Changes to a nanobody designed against NADH dehydrogenase [ubiquinone] 1 alpha subcomplex subunit 2

Target sequence: MAGIRALGAGLKELRIHMCQKSPSSQGARDFMESFYVPLKQRNPELPILVRECSEIEPRLWARYGYGAETSVPLSNMNKESIMQKINEFASGPRMR

Starting nanobody, numbered sequentially along the chain: QVQLQESGGGLVQAGGSLRLSCAASGRTFGIKSIGWFRQAPGKEREFVATVLIKIDPPVYADFVKGRFTLSRDNAKNMVYLQMNSLKPEDTAVYYCGALVILDDDNPDDDEDYWGQGTQVTVSS

Modelled complex:
Amino acid sequence: MAGIRALGAGLKELRIHMCQKSPSSQGARDFMESFYVPLKQRNPELPILVRECSEIEPRLWARYGYGAETSVPLSNMNKESIMQKINEFASGPRMR
Amino acid sequence: QVQLQESGGGLVQAGGSLRLSCAASGRTFGIKSIGWFRQAPGKEREFVATVLIKIDPPVYADFVKGRFTLSRDNAKNMVYLQMNSLKPEDTAVYYCGALVILDDDNPDDDEDYWGQGTQVTVSS
């Protein structure tokens, strides 16, 4: 499975918000269909919280230790690019 | 294969400012994040601030609370930490750290690089 990796212990939580129907969230919905399960299988201890709401633009949040958090918009991003963005979040702060 | 060299540490009174610099050299194309950690005597190293190369803005530890600003100059392979409103509890050795990902499919090959550290001392 290309692009799905162990994300490392620095990443404490992912949150994904998306719309159930909008075109701008289509990539996020596709991501859930194709990549969520393999990603969770590779990262069983990582909480991945998904929320579907009406009329929202999709967004990905990452939480690290020490109260550190960042996010990126997912609007009009395809599922492969969303997975790549998640892999980039694995490059965040790592503590022993 | 990547070398990191910090500079800019020193002694400063509480409320003062310092600017730390980190110069990266060697095979820098693989750096995916670069930032700052600190370690006070008898404590574990803790995260301060980092930038993920493809993600804006930088990520900061909660204790920073807007006092520190991380910036970078990609042309010079430099990362800076502007530290304002310094407190005695900020006293530590500050390390520049970089993460290099060698193989997207095998995270065990990822490498952490560290500088030698620069001392920051904040007097009360």

All structures and binding effects described here were computed, and none was measured.

V59I, placed in the starting nanobody, shifted predicted binding strongly for the better. This CDR2 valine had rested on target strand residues Y64, A68 and T70, and isoleucine kept the latter two. An extra methylene may fill that surface better, although the contacts alone did not explain the gain. This mutant became the parent sequence.

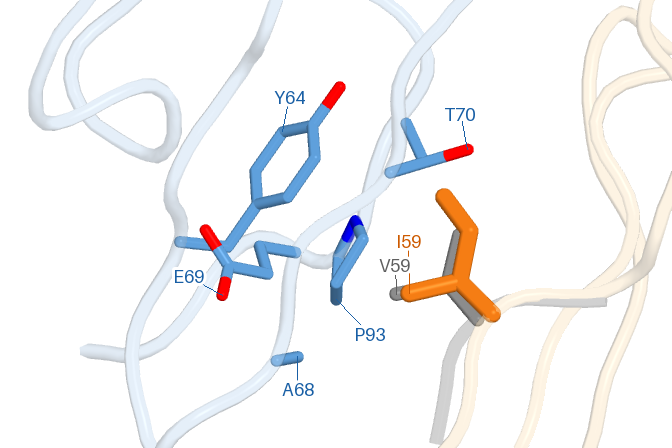
V59I near target Y64, A68 and T70, with the old side chain gray, the new one orange and target residues blue. Here and below, any dashes link polar atoms that lie close in one sampled model; the text goes by what most predictions agree on, which may be fewer bonds.

The K32E mutant was predicted to bind far less tightly than the parent sequence. The lysine, in CDR1, had only grazed target S91, yet with glutamate no reliable complex could be modelled. The charge reversal may have mattered, but so slight a contact offered little explanation.

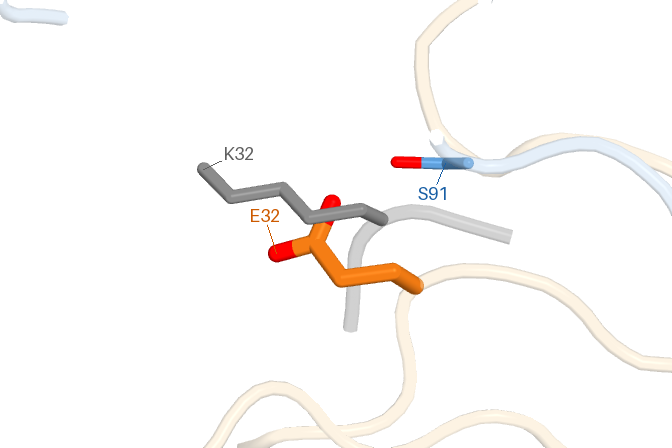
K32E beside target S91.

The S33Y substitution sharply reduced predicted affinity. This CDR1 serine had sat against target S91, at the end of a helix, and hydrogen-bonded to its backbone. Tyrosine left the docking uncertain, probably because its ring was too large for so close an approach.

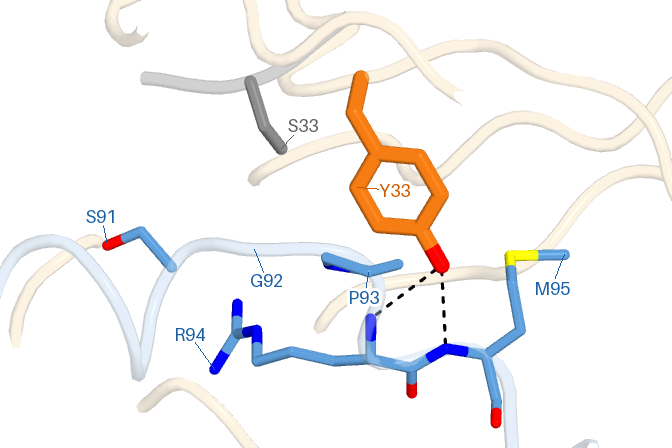
S33Y with target residues S91 through M95.

S33H+P107E also bound far worse in the prediction. Histidine gave up the S91 hydrogen bond and lay on target G92 and P93. In CDR3, P107 had touched target A6 and G8, whereas glutamate found no lasting partner. Either change could have been responsible, though the result fitted a need for a small residue at 33.

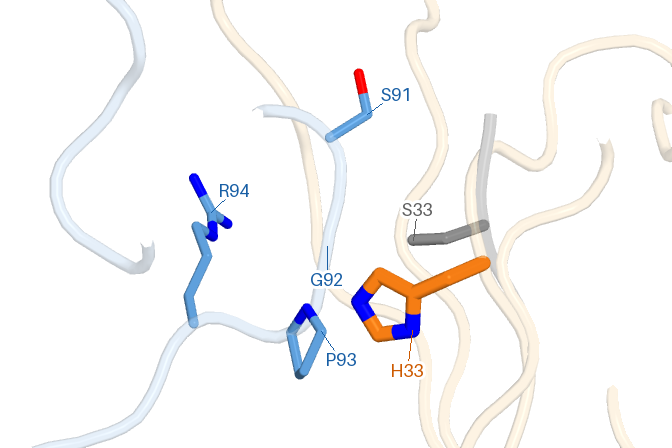
S33H with target residues S91 through R94.

For L99I, the computed verdict was essentially no change. The CDR3 leucine had leaned on target S91 and R94, and isoleucine retained only R94, whose salt bridge passed from binder D110 to D112. Either aliphatic shape apparently served, and the parent sequence kept leucine.

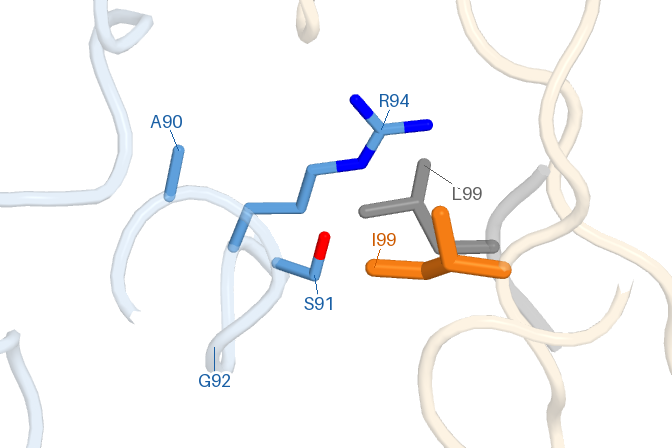
L99I near target S91 and R94.

Introducing D108E left predicted binding about where it was. Neither acid held a consistent target contact from this CDR3 position, so the extra length presumably had little to act on. The change was not kept.

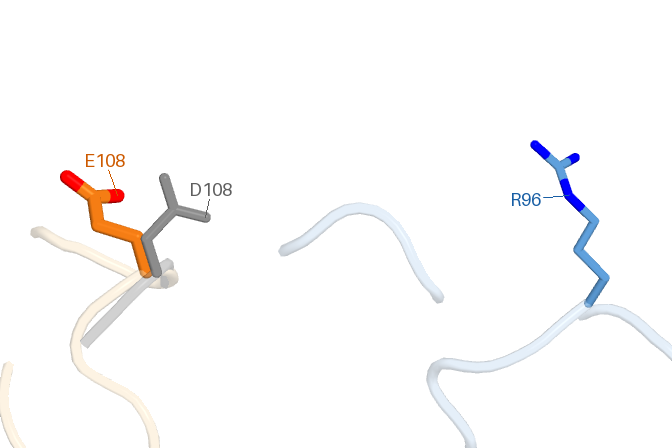
D108E with target R96.

The complex carrying I55E was predicted to be much weaker than that of the parent sequence. In CDR2, I55 had packed against target helix residues E88 and F89, and the mutant had no dependable binding mode. A carboxylate would plausibly be unwelcome between another acid and an aromatic ring.

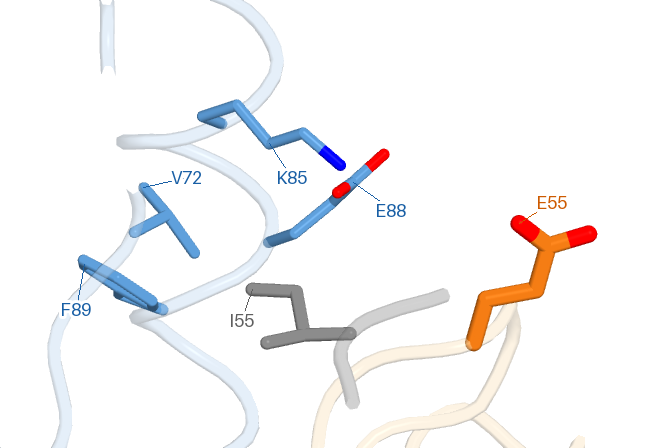
I55E, overlaid on the parent pose, with target V72, K85, E88 and F89.

D110Q lowered predicted affinity. This CDR3 aspartate had formed salt bridges with target R5 and R94, while glutamine managed only a hydrogen bond to R94. Binder D112 picked up a bridge to R94, but the two arginines still seemed to prefer an acid at 110.

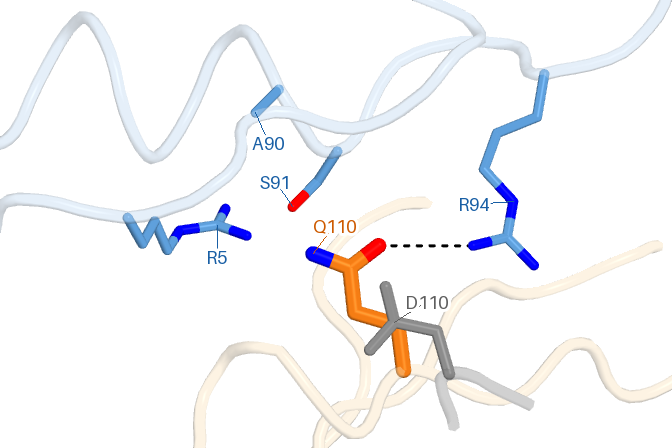
D110Q with target R5 and R94.

The L102W+P107F mutant, changed twice in CDR3, was modelled as a poorer binder. Position 102 had no stable target contact with either residue. F107 traded proline's contacts with target A6 and G8 for packing on R5 and N87 and a backbone hydrogen bond to R5. Meanwhile, binder D110 lost its bridge to R5 and I55 left target E88, so the new contacts may have cost more than they supplied.

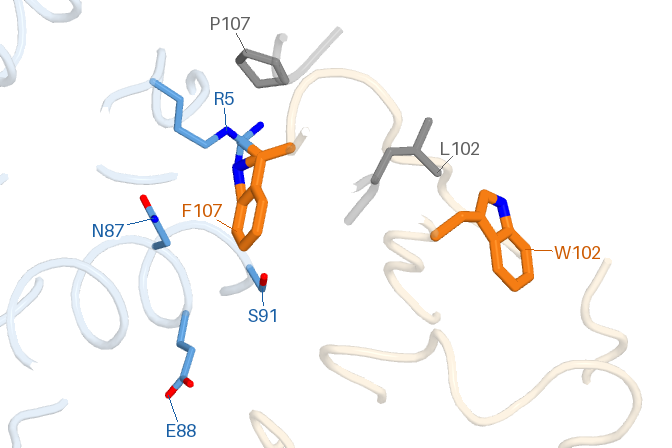
L102W+P107F, with the parent overlaid on the new pose, near target R5, N87, E88 and S91.

For L52M+I55W, the prediction was a large loss. Both CDR2 positions still touched target F89, but M52 exchanged S91 for G92 and P93, and W55 left E88 for S71, V72 and a hydrogen bond to T70. Binder S33 and K54 also lost their packing on target S91 and E88. Together, the longer side chains seemed to loosen the hold on the helix.

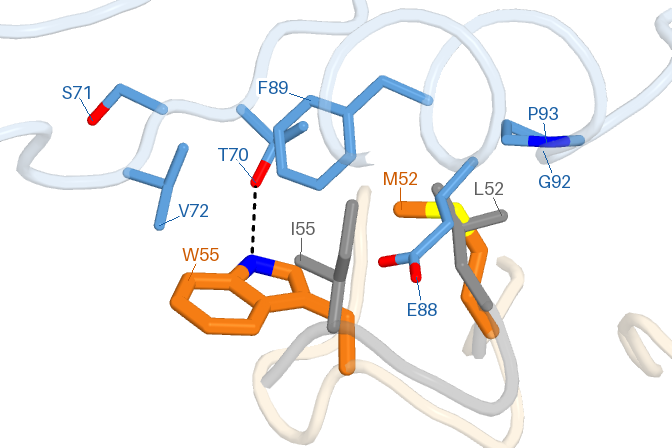
L52M+I55W among target T70, S71, V72, E88, F89, G92 and P93.

In the parent sequence, T50F shifted predicted binding unfavorably. The CDR2 threonine had just brushed target P93, whereas phenylalanine reached Y64, G92 and P93. The nanobody moved, breaking the packing of its S33 on target S91, E46 on Y66 and F47 on P93. The ring probably made room for itself by displacing a better arrangement.

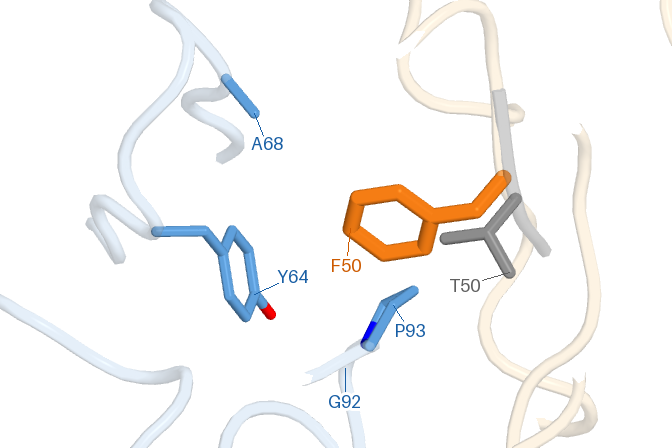
T50F with target Y64, A68, G92 and P93.

The D105S+D110R complex was computed to be far less tight. These CDR3 changes removed the salt bridge from D105 to target R42 and those from D110 to R5 and R94, and put R110 close to the like charge of R94. Poorer charge complementarity was the likely cause, though the two changes could not be separated.

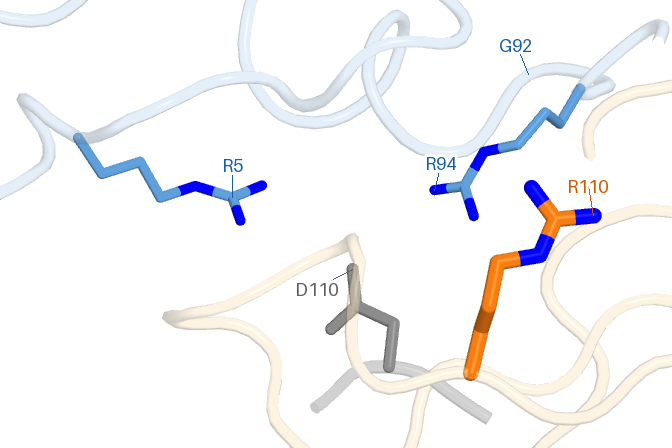
D110R with target R5, G92 and R94.

The I59K substitution cut predicted affinity severely. Lysine touched target Y64 instead of A68 and T70, and the nanobody settled differently, with framework residues E46 and F47 both leaving target Y66. This strand surface appeared to suit a branched hydrocarbon better than a long, charged side chain.

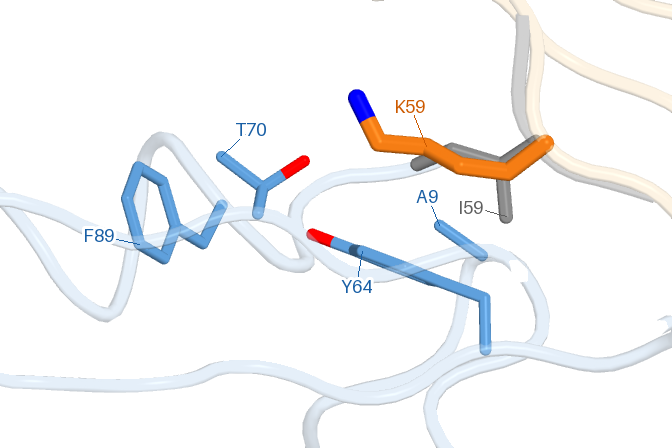
I59K, with the parent overlaid on the new pose, near target A9, Y64, T70 and F89.

I55L+I101T was expected to bind far worse, too. I55 had rested on target E88 and F89, and I101, in CDR3, on target R5, but the mutant gave no trustworthy pose. Leucine's different branching might have spoiled the fit, although threonine could equally have been responsible.

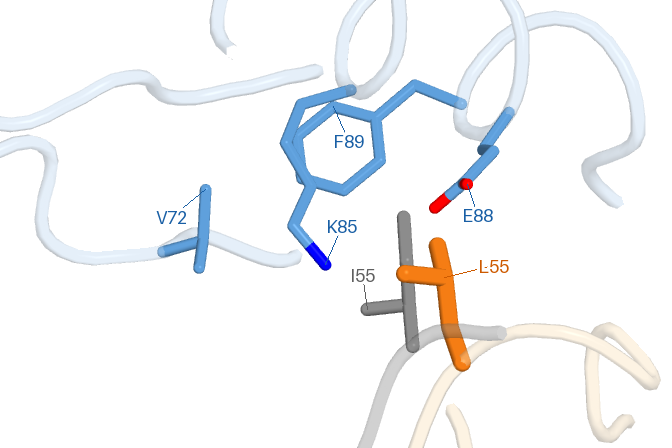
I55L with target V72, K85, E88 and F89.

For P57V+I101A, the computed result was a large gain. P57, in CDR2, had made no persistent contact, whereas valine packed on target T70 and V72, and neighboring P58 gained a backbone hydrogen bond to T70. A101 gave up the contact with target R5, and binder D110 lost its bridge to that residue. Closer pairing of CDR2 with the strand was a plausible explanation, but neither change was tested alone. Both joined V59I in the parent sequence.

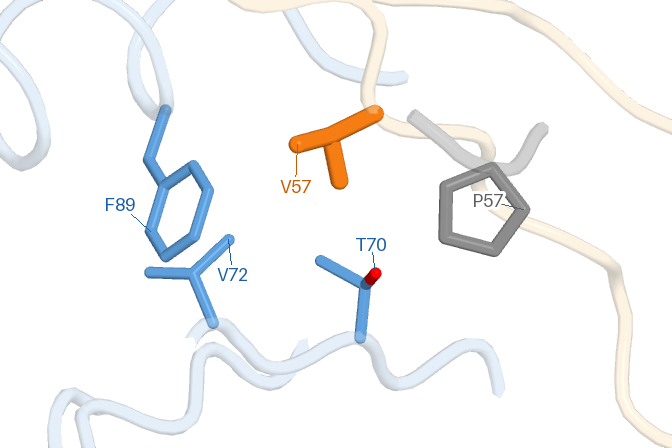
P57V with target T70, V72 and F89.

Adding V57A+L99W to this new parent sequence made predicted binding much worse. Alanine lost target V72 and scarcely reached T70, and the hydrogen bond from binder P58 disappeared. Tryptophan lay on target P93 in place of S91 and R94. The loss was consistent with a useful role for V57, though the bulk at 99 may also have hurt.

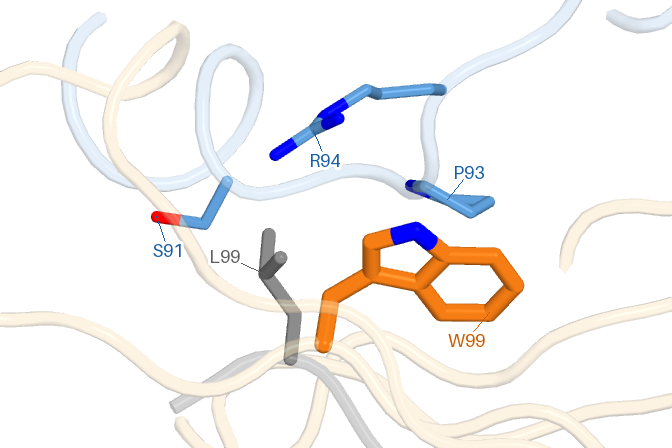
L99W with target S91, P93 and R94.

The L99E mutant was predicted to bind far less tightly than the parent sequence. Glutamate lost leucine's contact with target S91 but stayed on R94 and formed a salt bridge with it. Since isoleucine had earlier lost S91 without penalty, the more likely problem was the cost of partly burying a charge, which one ion pair might not repay.

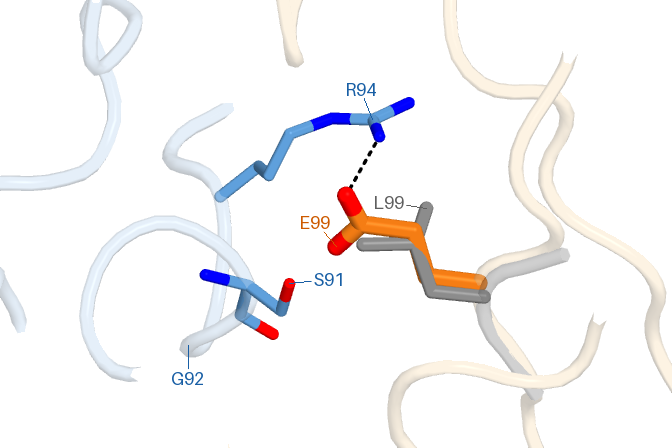
L99E with target S91, G92 and R94.

The best design overall was V59I+P57V+I101A, which had a confidently modelled interface and far better predicted binding than the starting nanobody.

Final sequence: QVQLQESGGGLVQAGGSLRLSCAASGRTFGIKSIGWFRQAPGKEREFVATVLIKIDVPIYADFVKGRFTLSRDNAKNMVYLQMNSLKPEDTAVYYCGALVALDDDNPDDDEDYWGQGTQVTVSS

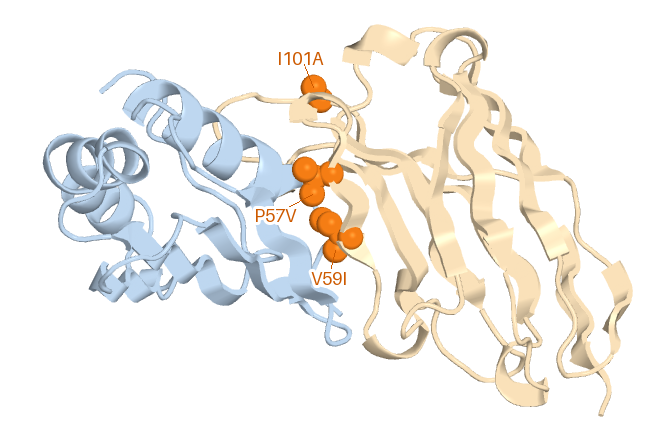
The final complex, with the target pale blue, the nanobody pale orange and the side chains that differ from the start as orange spheres.

Taken together, the predictions favored compact, branched hydrophobic residues in CDR2. Binder I59 and V57 covered the target strand surface at Y64, T70 and V72, with P58 bonding to T70 through its backbone, while L52 and I55 held the helix around F89. The framework supported this arrangement, with E46, F47 and D62 gathered around target Y66. At target S91, the models preferred a small hydrogen-bonding serine at binder position 33, with lysine retained at 32.

Beside target R94, they favored leucine or isoleucine at binder position 99 and an acidic CDR3. Aspartate outperformed glutamine at 110, although in the final complex D110 bonded to R94 through its backbone and D112 supplied the salt bridge. The changes to avoid, on these predictions, were charges at 55, 59 or 99, an acid at 32, aromatic bulk at 33 or 50, and probably a positive charge facing R94. New contacts were no guarantee of improvement, especially when they disturbed those already in place.